# A minibinder against a TNase-like domain-containing protein from Hyphomicrobiales

The binder covered a patch of strands and loops on a TNase-like domain-containing protein from Hyphomicrobiales, where hydrophobic side chains lay among polar and charged ones.

Target sequence: MHRWMIAVACAAAVTCAQPAPAQTIEGTVTRVIDGDTFDFQALRIRLCGIDAPERGDGGHRQAMRALTALIEGRRVRCVPVGAGSVCDGRSKLFNRKRIVAQCYLGTHDIAARMVISGHACDWVKFSGGAYRGGCRK

Starting binder, 78 residues: MTLAEQFAKLTEEQKEDVKEIMRRVKKEAKEKGFTSEQYNAALISSVRKYLEEQGFPEEMQGKFLVALLTALQNGVLN

The binder met this surface with helices 3 and 4 and its N-terminus. All structures were predicted, and all binding outcomes were computed from their interfaces rather than measured. Each variant was made from and compared with the best design so far, called the reference. Edits always refer to binder residues.

## Variant 1: isoleucine 44 to glycine, valine 66 to arginine

Ile44, on helix 3, rested against the target's Ala42 and Leu43, and Val66, on helix 4, against its Pro80 and Ile99. The variant was predicted to bind much more weakly, and no reliable bound structure emerged. Removing one hydrophobic side chain and putting a long, charged one in place of the other probably disrupted the packing, though the two effects could not be separated.

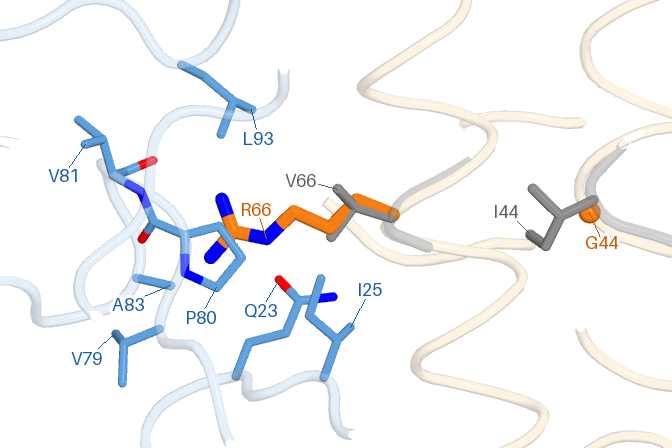
Valine 66 to arginine and isoleucine 44 to glycine, overlaid on the reference pose near the target's Ile25, Pro80 and Leu93, with old side chains gray, new ones orange and target residues blue. Dashes in these pictures mark polar contacts in a single prediction; some don't hold up in repeat predictions, and the text doesn't count them.

## Variant 2: methionine 1 to leucine, glutamate 37 to threonine

Met1 touched the target's Gln23 and Leu93. Glu37, on helix 3, lay against the target's Gly27, Thr28 and Gln41, hydrogen-bonded to Thr28 and formed a salt bridge with Arg75. The pair was expected to reduce affinity. Leu1 kept only a backbone hydrogen bond to Gln23, and the short, neutral Thr37 merely grazed Gln41. Either loss could have contributed.

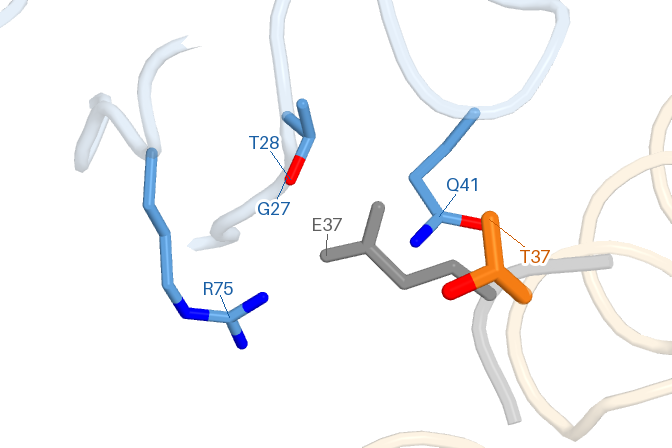
Glutamate 37 to threonine beside the target's Gly27, Thr28, Gln41 and Arg75.

## Variant 3: glutamate 37 to phenylalanine, arginine 48 to valine, leucine 69 to glycine

Glu37 paired with the target's Arg75, Arg48 hydrogen-bonded to the backbone of its Ala42, and Leu69 leaned on its Ile25. This was expected to be a far weaker binder. It could not be placed reliably on the target, plausibly because polar and hydrophobic anchors were removed together.

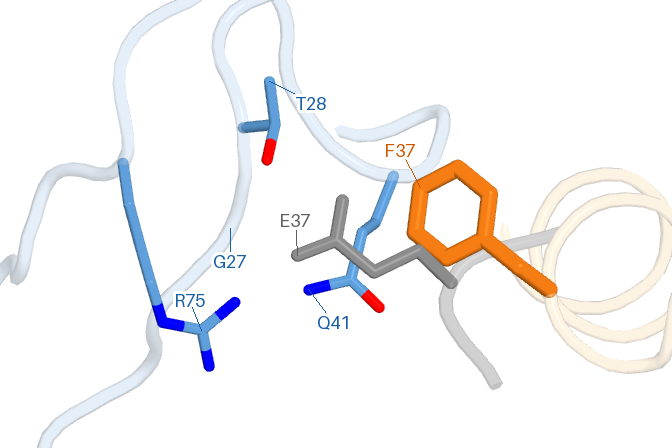
Glutamate 37 to phenylalanine, overlaid on the reference pose near the target's Thr28, Gln41 and Arg75.

## Variant 4: glutamate 58 to tryptophan, leucine 69 to phenylalanine, threonine 70 to glutamate

Along helix 4, Glu58 brushed the target's Phe94 loop, Leu69 touched its Ile25, and Thr70 hydrogen-bonded to its Gln23. Together the edits were predicted to be very harmful. Yet Trp58 met Phe94, Glu70 kept the Gln23 bond, and Phe69 spread across the target's Ile25, Glu26, Phe40, Gln41 and Leu43. The binder's Glu37 lost its salt bridge, suggesting a shifted fit, but the contacts did not explain so large a drop.

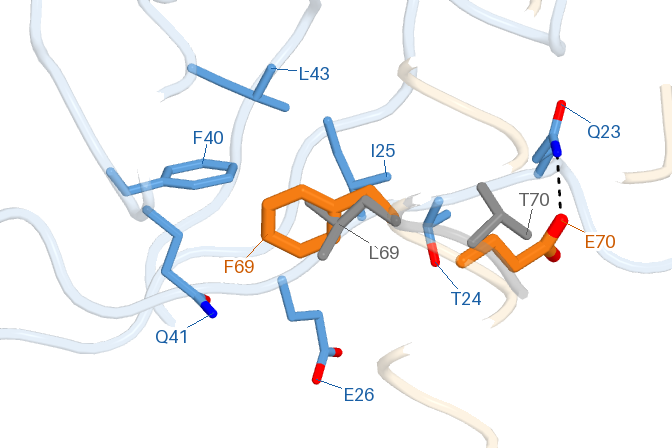
Leucine 69 to phenylalanine and threonine 70 to glutamate near the target's Gln23, Ile25, Phe40 and Leu43.

## Variant 5: methionine 1 to leucine, glutamine 73 to glycine

Met1 lay against the target's Gln23 and Leu93, while Gln73, on helix 4, touched its Ile25 and hydrogen-bonded to the backbone of its Glu26. The prediction was for weaker binding. Leu1 retained Gln23 but lost Leu93, and Gly73 made no lasting contact. Losing the glutamine's bond to the strand was a plausible cause, although the leucine was also present in the weaker variant 2.

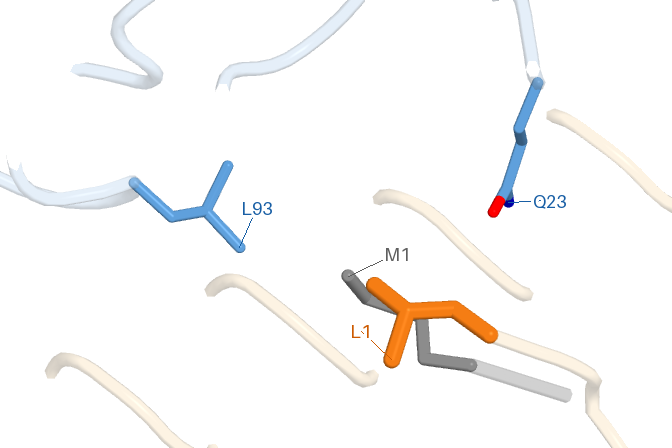
Methionine 1 to leucine beside the target's Gln23 and Leu93.

## Variant 6: glutamate 52 to tyrosine, glutamate 58 to aspartate, leucine 69 to phenylalanine

Glu52 and Glu58 only skimmed the target's loop from Phe94 to Lys97, and Leu69 rested on its Ile25. The set was predicted to be harmless, and the reference stayed. Tyr52 met Lys97, Asp58 met Phe94, and Phe69 again spread widely, while the binder's Glu37 lost its bonds to the target's Thr28 and Arg75. Gains and losses may have cancelled. Phe69 could thus be accommodated, casting suspicion on Trp58 or Glu70 in variant 4.

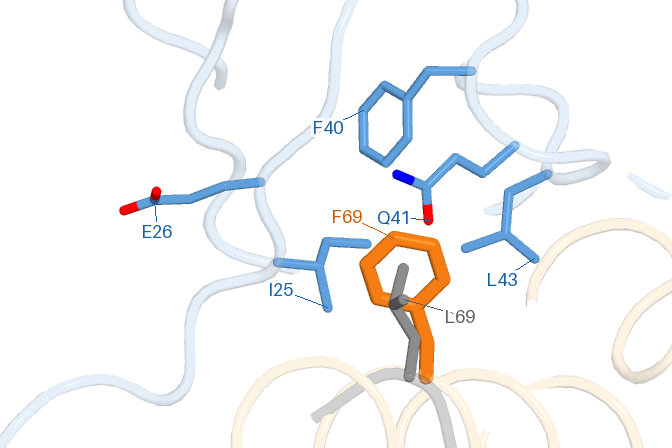
Leucine 69 to phenylalanine among the target's Ile25, Glu26, Phe40, Gln41 and Leu43.

## Variant 7: arginine 48 to isoleucine, glutamate 59 to phenylalanine, glutamine 73 to isoleucine

Arg48 and Gln73 hydrogen-bonded to the target's backbone at Ala42 and Glu26, respectively, and Glu59 grazed its Phe94. Affinity was expected to fall sharply, and the model gave no dependable complex. Isoleucine side chains cannot form hydrogen bonds, so losing both links may have been responsible.

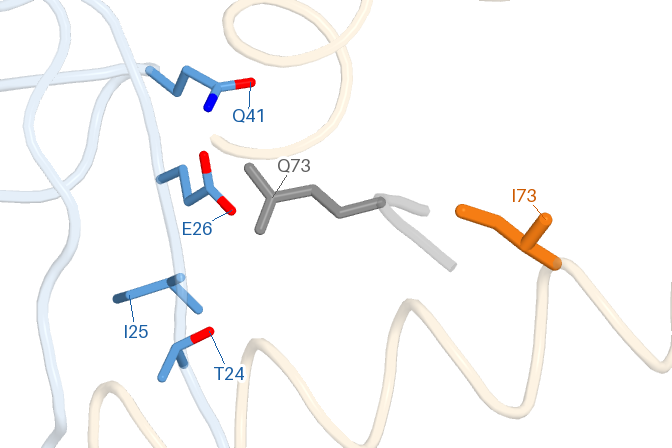
Glutamine 73 to isoleucine, overlaid on the reference pose near the target's Thr24, Ile25 and Glu26.

## Variant 8: alanine 41 to glutamine, arginine 48 to isoleucine, glutamate 59 to tyrosine

The binder's Ala41 sat against the target's Gln41, Arg48 bonded to the target's Ala42, and Glu59 skimmed its Phe94. The result was expected to be a weaker binder. The new glutamine extended to Ala42, but Ile48 hardly reached the surface and Tyr59 found no stable partner. Position 48 may have given up a useful contact without gaining another.

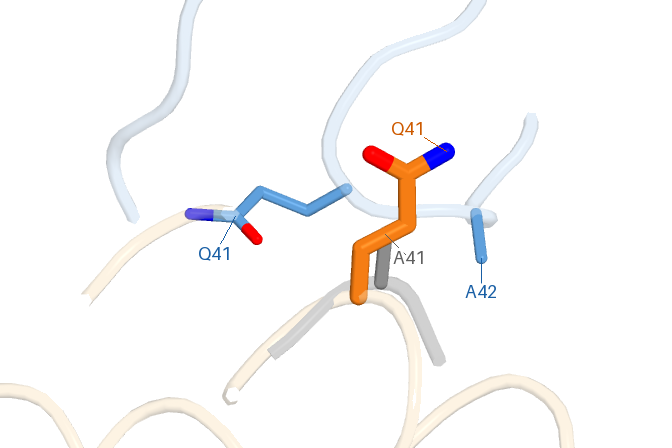
Alanine 41 to glutamine facing the target's Gln41 and Ala42.

## Variant 9: methionine 1 to lysine, glutamate 37 to histidine, leucine 65 to histidine

Met1 touched the target's Gln23 and Leu93, Glu37 engaged its Thr28 and Arg75, and Leu65 lay on its Leu43. These edits were predicted to be harmful. Lys1 kept just the backbone bond, His37 lost the salt bridge, and His65 touched Leu43 and Phe94. Lost charge pairing and a more polar ring on a hydrophobic patch were both possible causes.

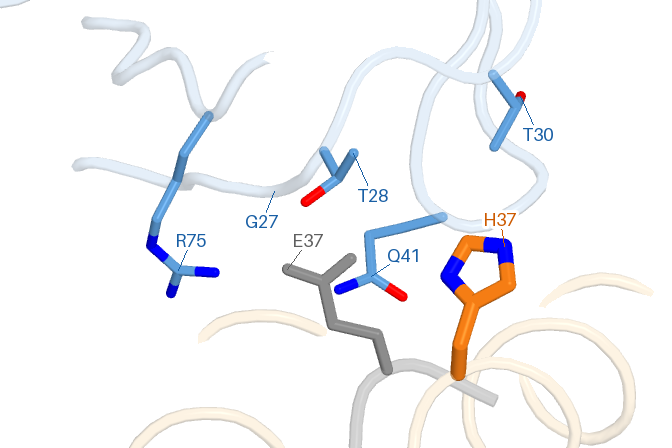
Glutamate 37 to histidine near the target's Thr28, Thr30, Gln41 and Arg75.

## Variant 10: glutamate 37 to aspartate, arginine 48 to tyrosine, valine 76 to glutamate

Glu37 engaged the target's Thr28 and Arg75, Arg48 bonded to its Ala42, and Val76, in a loop, had no regular contact. The variant was predicted to bind more tightly and became the reference.

Asp37 gave up Thr28 but kept the salt bridge and hydrogen-bonded to the target's Gln41. Tyr48 settled against the target's Phe94, while Glu76 stayed clear. Aromatic packing with the charge pair preserved was a likely explanation, though no edit was tested alone. The arginine's backbone bond was evidently replaceable.

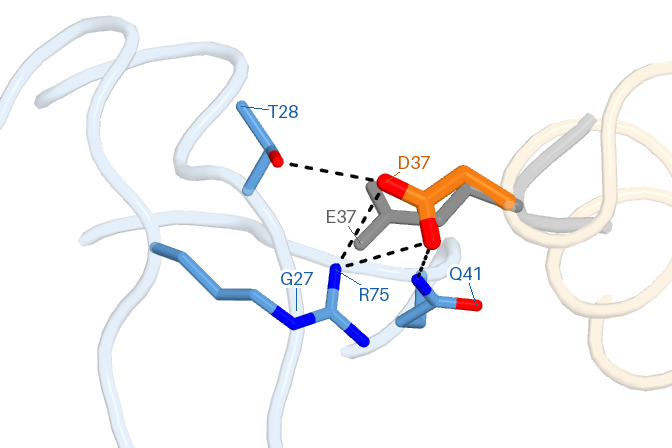
Glutamate 37 to aspartate near the target's Thr28, Gln41 and Arg75.

## Variant 11: phenylalanine 7 to tryptophan, lysine 19 to leucine, serine 45 to alanine

Phe7 and Lys19, on helices 1 and 2, made no sustained contact, and Ser45 grazed the target's Ala42. The combination was expected to enhance affinity, and all three edits were carried forward. Their contacts were essentially unchanged and did not explain the gain. Alanine and leucine favor helices, so a steadier binder fold was one possibility.

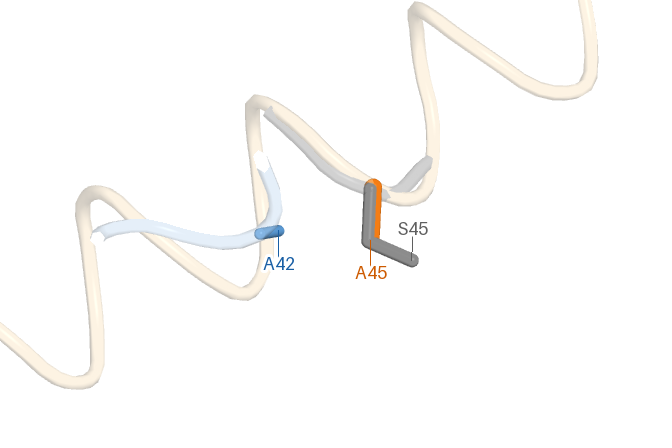
Serine 45 to alanine beside the target's Ala42.

## Variant 12: lysine 63 to glutamate, threonine 70 to alanine

In the current reference, Lys63 lay against the target's Leu93 and Thr70 hydrogen-bonded to its Gln23. The pair was predicted to be harmless but offered no gain, and was not kept. Glu63 still touched Leu93, presumably through its methylene groups, while Ala70 lost the hydrogen bond, apparently at little cost.

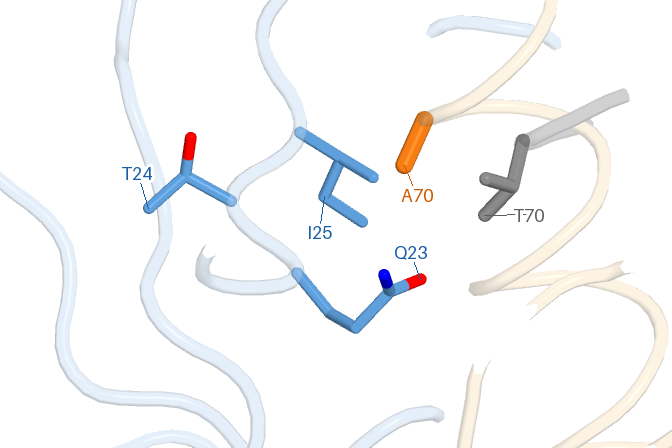
Threonine 70 to alanine near the target's Gln23, Thr24 and Ile25.

## Variant 13: glutamate 58 to leucine, leucine 69 to methionine, glutamine 73 to tryptophan

Glu58 now rested on the target's Phe94, Leu69 on its Ile25 and Gln41, and Gln73 still bonded to its Glu26 backbone. Binding was predicted to be far weaker, with no trustworthy placement on the target. A bulky tryptophan may have fitted poorly where glutamine met the strand, although the other edits could have shared the blame.

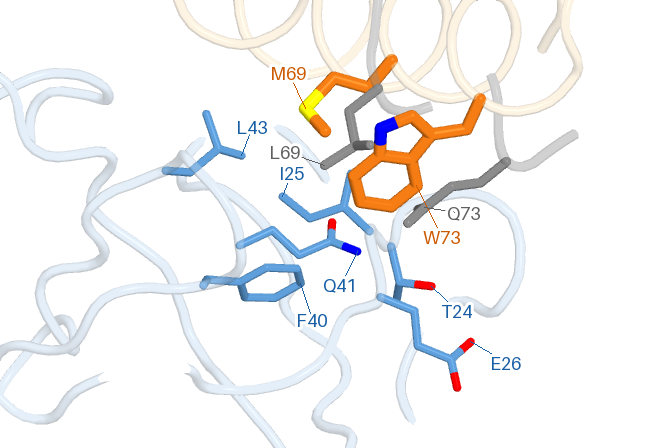
Glutamine 73 to tryptophan and leucine 69 to methionine, overlaid on the reference pose near the target's Ile25, Glu26 and Gln41.

## Variant 14: serine 46 to lysine, threonine 70 to alanine

Ser46 had no consistent partner, and Thr70 bonded to the target's Gln23. Expected affinity was about the same, so the reference stood. Lys46 stayed off the target, and Ala70 only brushed it. This again suggested that the threonine's hydrogen bond was dispensable.

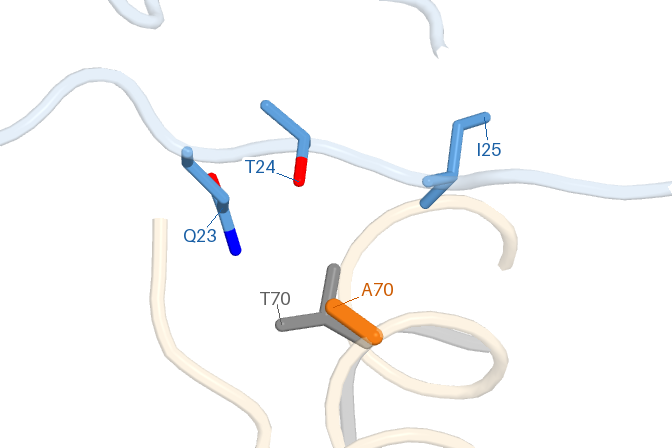
Threonine 70 to alanine facing the target's Gln23, Thr24 and Ile25.

## Variant 15: leucine 65 to methionine, leucine 69 to methionine, threonine 70 to isoleucine

Leu65 touched the target's Leu43, Leu69 its Ile25 and Gln41, and Thr70 its Gln23. The variant was predicted to bind more weakly. Met65 nearly lost Leu43, Met69 reached it instead, and Ile70 touched Gln23 without a hydrogen bond. Since alanine had been tolerated at 70, the flexible methionines or isoleucine's bulk seemed likelier causes than the missing bond.

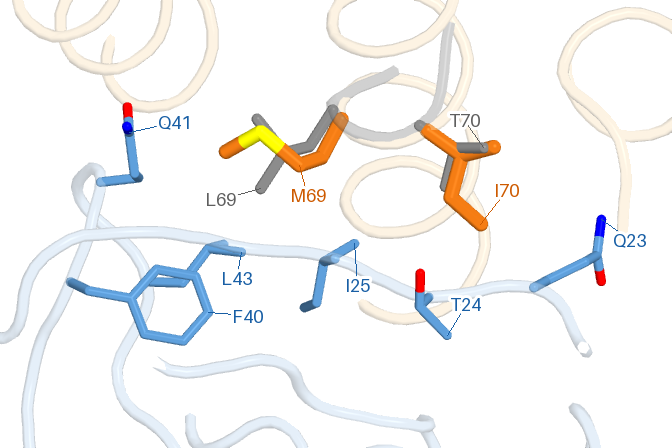
Leucine 69 to methionine and threonine 70 to isoleucine near the target's Gln23, Ile25, Gln41 and Leu43.

## Variant 16: glutamate 13 to lysine, leucine 43 to valine

Neither the binder's Glu13, on helix 2, nor its Leu43, on helix 3, made lasting contact with the target. The edits were predicted to be helpful and were kept. The new residues also stayed off the target, so any explanation, such as altered packing within the binder, remained speculative.

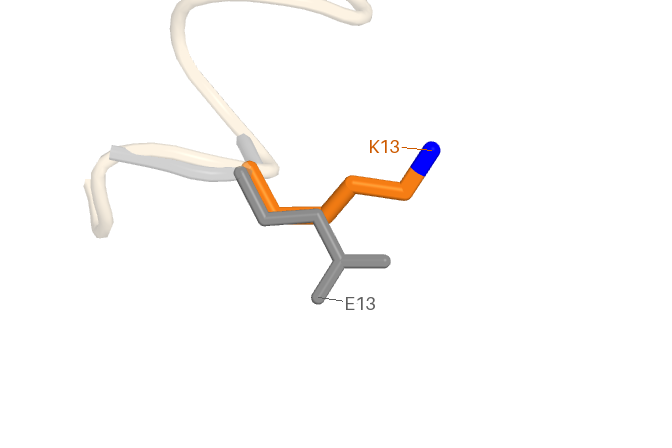
Glutamate 13 to lysine, with no target residue near enough to be drawn.

## What this target wants from a binder

The best design was variant 16, which also carried the edits of variants 10 and 11. It had a confidently modelled interface and was predicted to bind much more tightly than the starting binder.

Final binder: MTLAEQWAKLTEKQKEDVLEIMRRVKKEAKEKGFTSDQYNAAVIASVYKYLEEQGFPEEMQGKFLVALLTALQNGELN

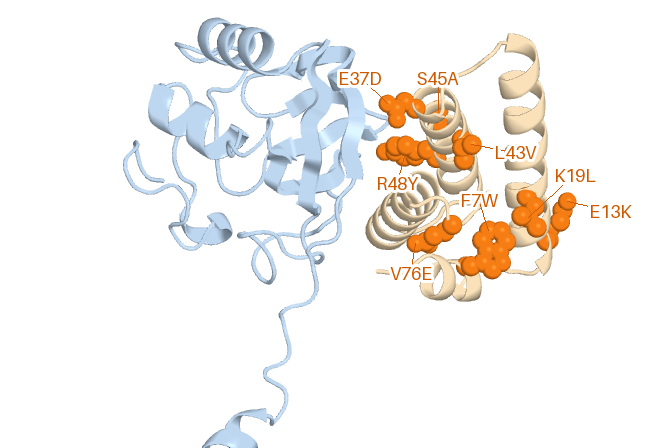
The final complex, with the target pale blue, the binder pale orange and the side chains changed from the start as orange spheres.

Because edits always came in groups, the preferences at single positions were inferences. The predictions favored an aliphatic center: the binder's Ile44 and Leu65 on the target's Leu43, Val66 on its Pro80 and Ile99, and Leu69 on its Ile25. Around this they favored an acid at binder position 37 facing the target's Arg75, tyrosine at 48 against its Phe94, and glutamine at 73 bonded to its Glu26 backbone.

At the rim, the best design kept Met1 and Lys63 on the target's Leu93, Glu58 on its Phe94 and Ala41 on its Gln41, while Glu52 formed a salt bridge with its Lys97. Threonine or alanine suited binder position 70, and edits away from the interface were also worth trying.

The predictions argued against putting glycine or a charge in the hydrophobic center, replacing its leucines with methionine, removing the acid at 37, using short aliphatic side chains at 48, or replacing Met1 or Gln73. Broader contact alone did not ensure tighter predicted binding.